Side-chain replacements in an antibody Fv directed at a TfoX N-terminal domain-containing protein

The target was an archaeal TfoX N-terminal domain-containing protein, with the sequence: MPSGANSLEKVRSVLPEITARKMMGEYLLYMDGILFGGIYDDRLLLKITKASSTMLKEYDSALPYDGGGEMILFSEPYDEELLKKVVMAMVPELRK

The starting Fv, numbered sequentially along its heavy (H:) and light (L:) chains, was: VH: QVQLVQSGAEVKKPGSSVKVSCKASGGDFSKLSISWVRQAPGQGLEWMGGIIIRYDMANYAQKFQGRVTITADESSAYMELSSLRSEDTAVYYCATRDKNSNILNFLYWGQGTLVTVSS VL: DIQMTQSPSTLSASVGDRVTITCRASQNIFKVLAWYQQKPGKAPNLLIYKASKLLTGVPSRFSGSGSGTEFTLTISSLQPDDLATYYCQQRFDEITFGQGTKVEVK

Co-folded model of the target and the binder:
């Protein structure tokens, strides 16, 4: 299902510094120019990294699309402090 | 819950094409993704590609890019492999995940279709 | 793409033995690994996902462990019904399978 602008606005309310690129009805999400995840079918999915998998412990998994690779599902309602910490920790890992 | 039933075995000559069908039942077909996995005799499993039914969007493994076409209609998915060689002799499976769970791996499989390529 | 290498290719064991099968990924796939069992003439059956999570209905003698690049499937006490070929599968980036491990019961 395509993602609505409301889903993007919810994420931007927590992470105002991100940029987004709409692609095939979904959103790719960038922090400091680094792709860290996306909004797929109105779900916030994060790339699996050492930081995200460690900080989110028993995370739920989802596919961005059924041909894609596994990602971490970050469920609503968003823990604002946790989401900020996780994304900020992921960026240095993904830059390299 | 989802059942996948494939078309019957085929014998083909080198250079020809084969089209294998996979009929889905017991669920909402439009919300499925169907993957194709083959297995040559005595060999392992090899993912060929898949299709996201809702978007009519196919993805292919690099090895098969250019030779495989995956399509769907209202209740079935199809895999067509062209320019057949003897190495393409294999059992071809369709498979899908359980869309209603957090399990992202292939839970439901068709019975397999043997395709034999011989002169 | 990510290469998955299993060892051993074939193993023989007696009923009651502890059996361990190894799967190695060419790059870090974290815990994005599944194990399948395939009996002769049948489609594969999913046993384990996310490296260690047992599918409902799979006997508790099966377990999985590992992360990163090294993973194991263990059968704590081999039974005659476990005669099969076992495959690991990664889904971290596209989908690739290991080449398989055939388990024979002596």
């Amino acid at each position: 299902m395509p993602s609505g602008a409301n889903s993007l606005e919810k994420v931007r309310s927590v992470l105002p510094e991100i940029t987004a690129r709409k692609m095939m009805g979904e959103y790719l999400l960038y922090m400091d120019g680094i792709l860290f995840g996306g909004i797929y079918d109105d779900r916030l999915l994060l790339k699996i990294t050492k930081a995200s998998s460690t900080m989110l412990k028993e995370y739920d998994s989802a596919l961005p699309y059924d041909g894609g690779g596994e990602m971490i599902l970050f469920s609503e309602p968003y823990d604002e402090e946790l989401l900020k910490k996780v994304v900020m920790a992921m960026v240095p890992e993904l830059r390299k | 819950q989802v059942q996948l039933v494939q078309s019957g075995a085929e014998v083909k000559k080198p250079g020809s094409s084969v089209k294998v069908s996979c009929k889905a039942s017991g669920g909402d077909f439009s919300k499925l993704s169907i993957s194709w996995v083959r297995q040559a005799p005595g060999q392992g499993l090899e993912w060929m590609g898949g299709i996201i039914i809702r978007y009519d969007m196919a993805n292919y493994a690099q090895k098969f890019q250019g030779r495989v076409t995956i399509t769907a209609d209202e209740s079935s998915a199809y895999m067509e492999l062209s320019s057949l060689r003897s190495e393409d002799t294999a059992v071809y499976y369709c498979a899908t995940r359980d869309k209603n769970s957090n399990i992202l791996n292939f839970l439901y499989w068709g019975q397999g279709t043997l395709v034999t390529v011989s002169s | 793409d990510i290469q998955m290498t299993q060892s051993p290719s074939t193993l023989s064991a007696s009923v009651g033995d502890r059996v361990t099968i190894t799967c190695r990924a060419s790059q870090n796939i974290f815990k994005v690994l599944a194990w399948y069992q395939q009996k002769p003439g049948k489609a594969p059956n999913l046993l384990i996902y996310k490296a260690s999570k047992l599918l409902t209905g799979v006997p508790s003698r099966f377990s999985g462990s590992g992360s990163g690049t090294e993973f194991t499937l263990t059968i704590s006490s081999l039974q005659p019904d476990d005669l099969a070929t076992y495959y690991c599968q990664q889904r971290f980036d596209e989908i690739t399978f290991g080449q398989g491990t055939k388990v024979e019961v002596k």

All structures and changes in binding came from computation, and none was measured.

Design 1 changed H:leucine 104 to glutamine and L:aspartate 93 to proline. H:Leu104 had rested against target Ser61, Ala62, Leu63 and Glu70, while L:Asp93 had no lasting contact. The pair was predicted to be a major setback, and the starting Fv remained the parent sequence. No reliable complex emerged. Proline may have distorted the third light-chain loop, though neither replacement was tested alone.

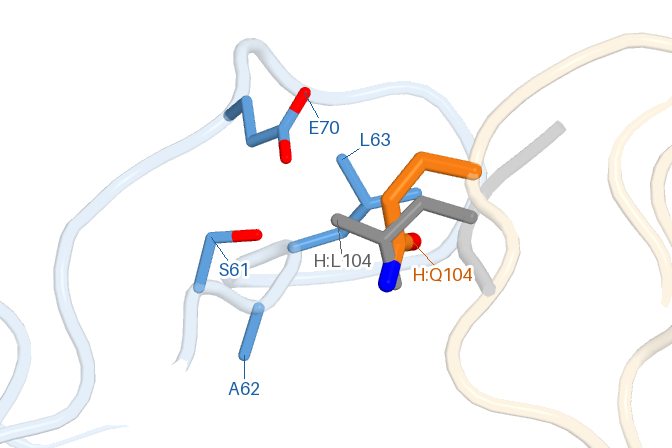
H:leucine 104 to glutamine beside target Ser61, Ala62, Leu63 and Glu70, with the old side chain gray, the new one orange and target residues blue. The close-ups each come from a single predicted structure, whose polar contacts are dashed; only those that persist from model to model count as bonds in the text.

Design 2 changed H:leucine 104 to glutamate and L:valine 32 to asparagine. Both original residues had touched target Glu70. The computed call was a large loss of binding. The model found no dependable placement, possibly because the new carboxylate repelled Glu70 or asparagine weakened a nonpolar contact.

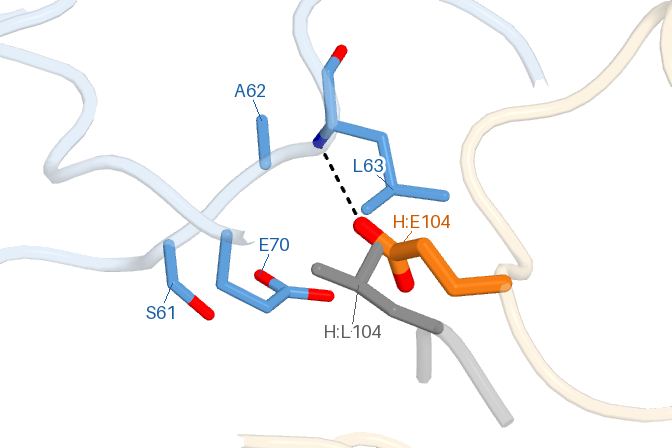
H:leucine 104 to glutamate beside target Ser61, Ala62, Leu63 and Glu70.

Design 3 changed H:asparagine 102 to alanine and L:phenylalanine 92 to aspartate. H:Asn102 had grazed target Asp60 and Ser61, and L:Phe92 had brushed Ile48, Gly69 and Glu70. This Fv was expected to hold the target far less well than the parent sequence. Its binding mode was unresolved, but aspartate plausibly suited neither the hydrophobic Ile48 nor the acidic Glu70.

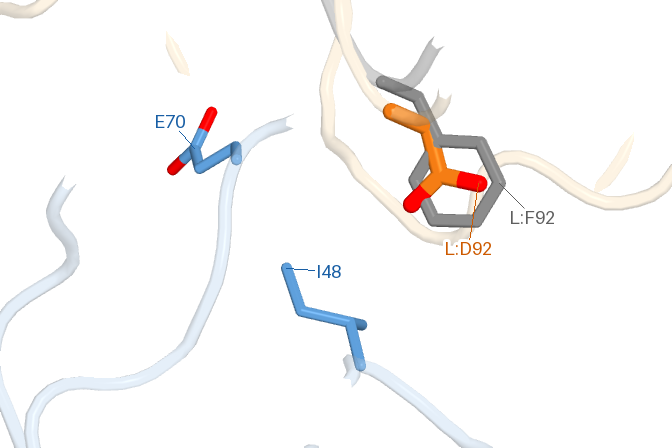
L:phenylalanine 92 to aspartate beside target Ile48 and Glu70.

Design 4 changed H:arginine 97 to proline and L:arginine 91 to phenylalanine. H:Arg97 had lightly touched target Leu63 and Asp66. L:Arg91 had lain against Leu63, hydrogen-bonded to the backbone of Asp66 and Gly68, and paired its main chain with that of Glu70. The complex was predicted to form much less readily and could not be modelled reliably. A rigid ring may have fitted poorly against this target loop, or proline may have bent the third heavy-chain loop.

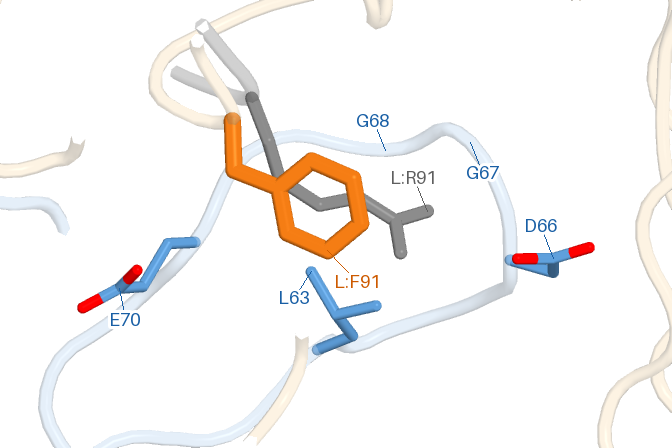
L:arginine 91 to phenylalanine beside target Leu63, Asp66, Gly67, Gly68 and Glu70.

Design 5 changed H:leucine 32 to arginine and H:asparagine 102 to aspartate. The former had only skimmed target Asp66, and the latter Asp60 and Ser61. According to the model, binding was essentially unaffected, and the parent sequence was kept. H:Arg32 found no steady partner, while H:Asp102 sat near the like charge of Asp60. The mild outcome suggested that these positions contributed little at this stage.

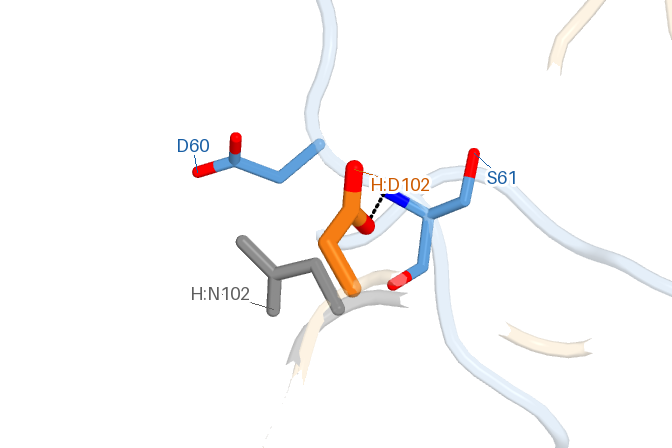
H:asparagine 102 to aspartate beside target Asp60 and Ser61.

Design 6 changed H:leucine 104 to glutamine and L:phenylalanine 92 to tyrosine. The leucine had covered target residues 61 to 63 and Glu70, and the phenylalanine had made glancing contacts with Ile48, Gly69 and Glu70. The predicted verdict was an improved binder, which became the parent sequence. H:Gln104 kept the packing and hydrogen-bonded to the Ser61 backbone, while L:Tyr92 settled against Ile48 and bonded to its backbone. H:Arg97 also gained packing on Leu63 and a salt bridge to Asp66. Both replacements apparently added polar partners for exposed backbone without sacrificing bulk. In hindsight, proline was the likelier problem in design 1.

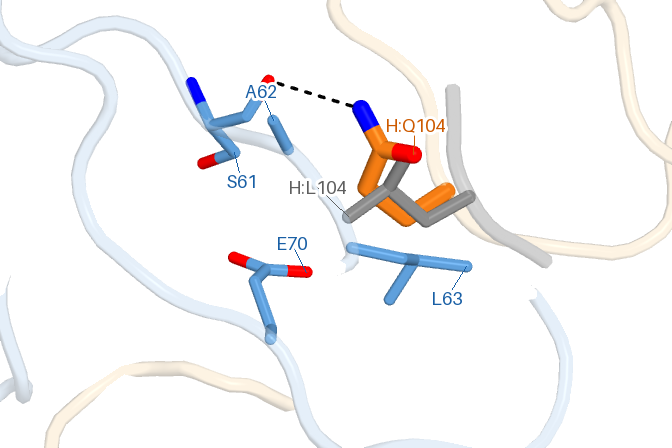
H:leucine 104 to glutamine beside target Ser61, Ala62, Leu63 and Glu70.

Design 7 changed H:arginine 97 to asparagine and L:arginine 91 to tyrosine. Both arginines had engaged target Leu63 and Asp66, the first through a salt bridge and the second through the Asp66 backbone. The pair was likely a severe setback for predicted binding. No credible complex was obtained. Asparagine could not reproduce the ion pair, and tyrosine may have crowded the loop.

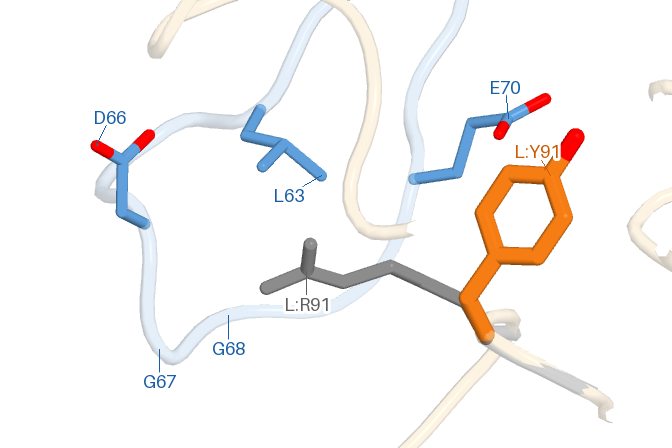
L:arginine 91 to tyrosine, laid onto the earlier design's pose, beside target Leu63, Asp66, Gly67, Gly68 and Glu70.

Design 8 changed H:asparagine 102 to proline and L:phenylalanine 30 to leucine. H:Asn102 had by now come to rest on target Asp60 and bonded to the Ser61 backbone, while L:Phe30 lay across Ile48, Thr49 and Lys50. The computed call was a steep loss, with no settled orientation. Proline probably forfeited the hydrogen bond, and leucine may have covered less of the patch.

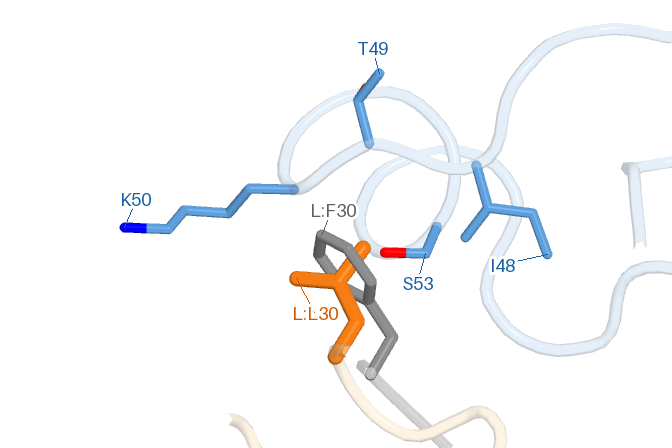
L:phenylalanine 30 to leucine beside target Ile48, Thr49, Lys50 and Ser53.

Design 9 changed L:lysine 50 to aspartate and L:arginine 91 to tyrosine. L:Lys50 had leaned on target Tyr59 and hydrogen-bonded to its backbone and to Ser61, while L:Arg91 had contacted Leu63, Asp66 and Glu70. This Fv was predicted to adhere far more weakly than the parent sequence and could not be placed with confidence. Besides the ring at L:91, a short acid near target Glu58 and Asp60 was a plausible cause.

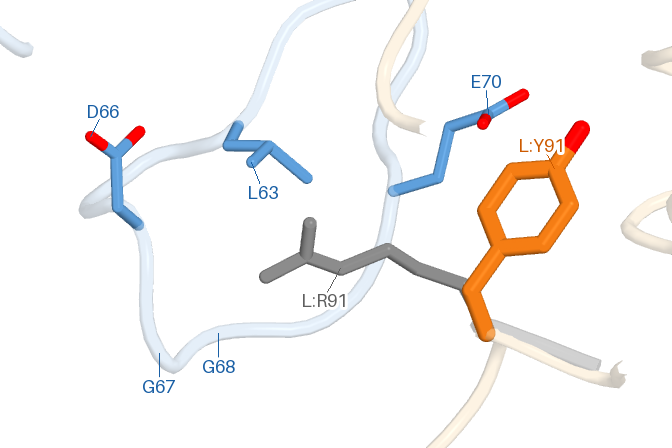
L:arginine 91 to tyrosine, superposed on the earlier design's pose, beside target Leu63, Asp66, Gly67, Gly68 and Glu70.

Design 10 changed H:serine 33 to lysine and L:valine 32 to alanine. The serine had hydrogen-bonded to target Asp66, and the valine had packed against Glu70. The complex was expected to assemble much less readily, and its geometry stayed uncertain. Despite its complementary charge, lysine may have been too long for the site, while alanine offered less packing surface.

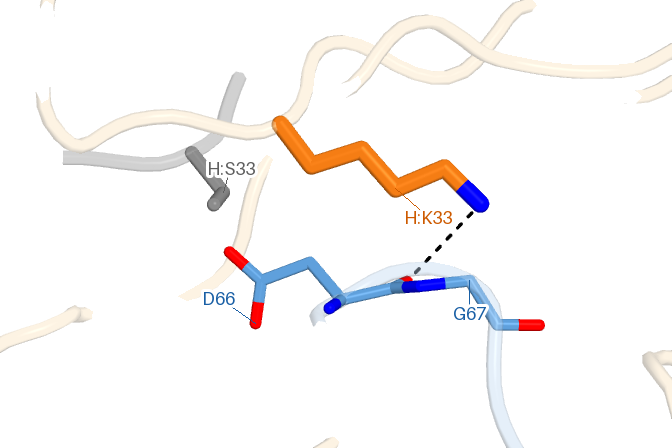
H:serine 33 to lysine beside target Asp66 and Gly67.

Design 11 changed H:serine 33 to lysine and L:phenylalanine 30 to asparagine. These positions had contacted target Asp66 and the Ile48 to Lys50 stretch, respectively. According to the model, binding fell sharply, and no trustworthy arrangement remained. The recurrence cast suspicion on H:Lys33, although losing the phenyl ring could also have sufficed.

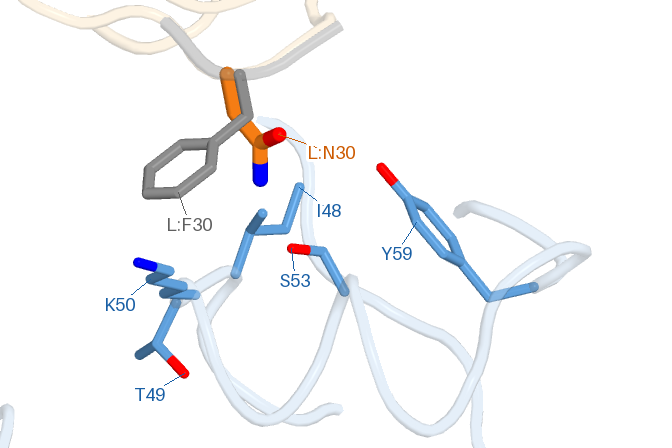
L:phenylalanine 30 to asparagine, laid onto the earlier design's pose, beside target Ile48, Thr49, Lys50, Ser53 and Tyr59.

Design 12 changed H:isoleucine 52 to leucine and H:arginine 54 to serine. H:Ile52 had just reached target Tyr65 and Asp66, and H:Arg54 had grazed Met1. The computed verdict was a better binder, adopted as the parent sequence. H:Leu52 only brushed Asp66, H:Ser54 made no persistent contact, and H:Asn59 came to lie against Gly67. These small changes did not clearly explain the gain.

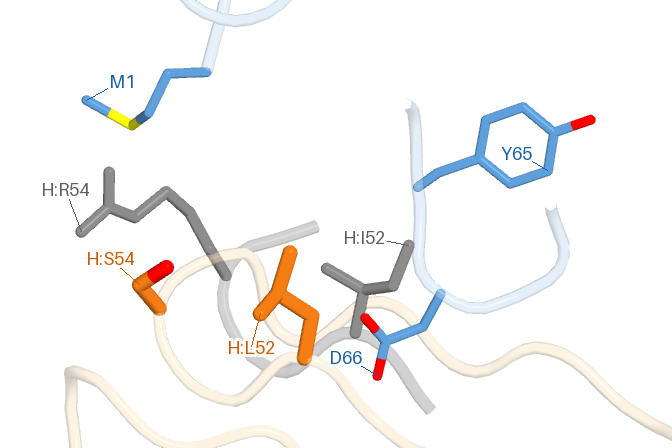
H:isoleucine 52 to leucine and H:arginine 54 to serine beside target Met1, Tyr65 and Asp66.

Design 13 changed H:tyrosine 55 to serine and L:arginine 91 to glutamine. H:Tyr55 had packed against target Met1 and bonded to its backbone, while L:Arg91 had engaged Leu63 and the backbones of Asp66 and Glu70. The pair was predicted to be an improvement and was carried forward. H:Ser55 scarcely reached Met1. L:Gln91 kept the Leu63 packing and the main-chain bond to Glu70 but gave up Asp66. Elsewhere, H:Asn59 left Gly67, and hydrogen bonds from H:Asn102 to Asp60 and H:Gln104 to Ser61 disappeared. These losses did not account for the gain, but suggested that neither original side chain was essential.

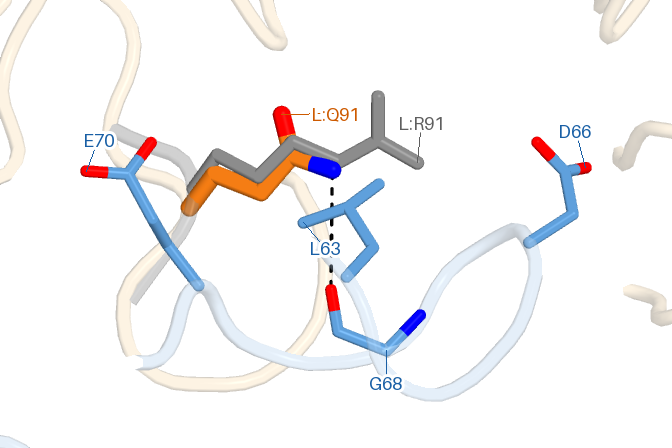
L:arginine 91 to glutamine beside target Leu63, Asp66, Gly68 and Glu70.

Design 14 changed H:arginine 97 to glycine and H:asparagine 102 to arginine. H:Arg97 had held target Leu63 and Asp66, and H:Asn102 had met Asp60 and the Ser61 backbone. The computed call was a heavy loss. H:Gly97 lost steady contact, while H:Arg102 traded the backbone bond for a salt bridge to Asp60. H:Gln104 regained its bond to Ser61 as L:Lys50 lost its own, and H:Asn59 touched Tyr65. The new ion pair apparently could not make up for the one removed.

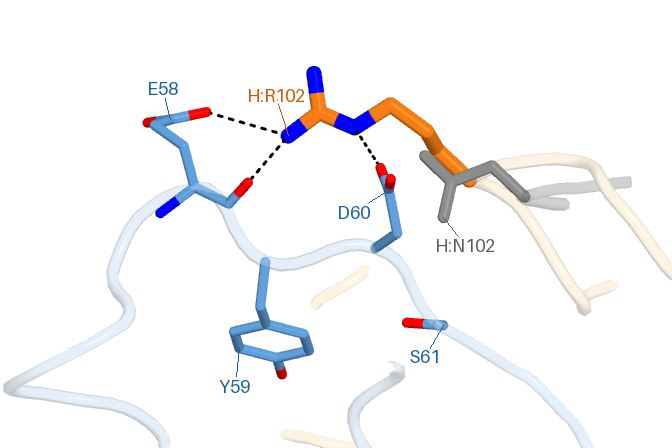
H:asparagine 102 to arginine beside target Glu58, Tyr59, Asp60 and Ser61.

Design 15 changed H:glutamine 104 to proline and L:phenylalanine 30 to tyrosine. The glutamine had spanned target Ser61 to Leu63, and the phenylalanine Ile48 to Lys50. This Fv was expected to bind far more poorly than the parent sequence. L:Tyr30 preserved the contacts, whereas H:Pro104 exchanged Ala62 for Glu70. H:Lys99 lost a salt bridge to Asp41, H:Asn102 switched its bond from Ser61 to Asp60, and L:Val32 displaced L:Tyr92 as a partner of Ile48. H:Ser35 gained a bond to Asp66. Proline may have reshaped the third heavy-chain loop, though tyrosine could not be cleared.

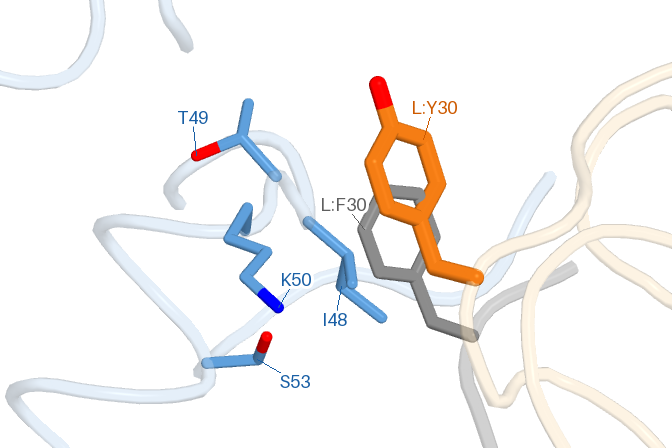
L:phenylalanine 30 to tyrosine beside target Ile48, Thr49, Lys50 and Ser53.

Design 13 was the best overall, with predicted binding far above that of the starting Fv and an interface modelled with moderate confidence. It carried H:Leu52, H:Ser54, H:Ser55, H:Gln104, L:Gln91 and L:Tyr92, and its sequence was: VH: QVQLVQSGAEVKKPGSSVKVSCKASGGDFSKLSISWVRQAPGQGLEWMGGILISSDMANYAQKFQGRVTITADESSAYMELSSLRSEDTAVYYCATRDKNSNIQNFLYWGQGTLVTVSS VL: DIQMTQSPSTLSASVGDRVTITCRASQNIFKVLAWYQQKPGKAPNLLIYKASKLLTGVPSRFSGSGSGTEFTLTISSLQPDDLATYYCQQQYDEITFGQGTKVEVK

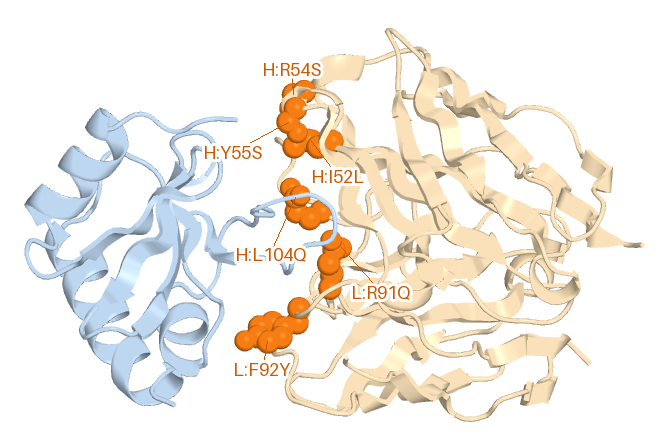
The final complex, with the target pale blue, the Fv pale orange and the side chains that differ from the start as orange spheres.

The predictions favored a binder that met the target's acidic loops with basic and neutral polar groups. H:Arg97 and a small hydrogen-bonding H:Ser33 held target Asp66, H:Lys99 paired with Asp41, and L:Lys53 paired with Glu58. L:Lys50, H:Asn102 and H:Gln104 lined the stretch from Tyr59 to Leu63, and a flexible, nonaromatic residue at L:91 packed against Leu63 while its main chain bonded to Glu70. L:Phe30 and L:Tyr92 supplied rings around Ile48, and L:Val32 a compact nonpolar contact with Glu70. Serines were acceptable at H:54 and H:55.

The predictions disfavored designs with proline in either third loop, rings at L:91, lysine at H:33, acids at H:104, L:50 or L:92, or any tested replacement of H:Arg97, L:Phe30 or L:Val32. Because replacements were always made in pairs, these preferences remained inferences for any single position.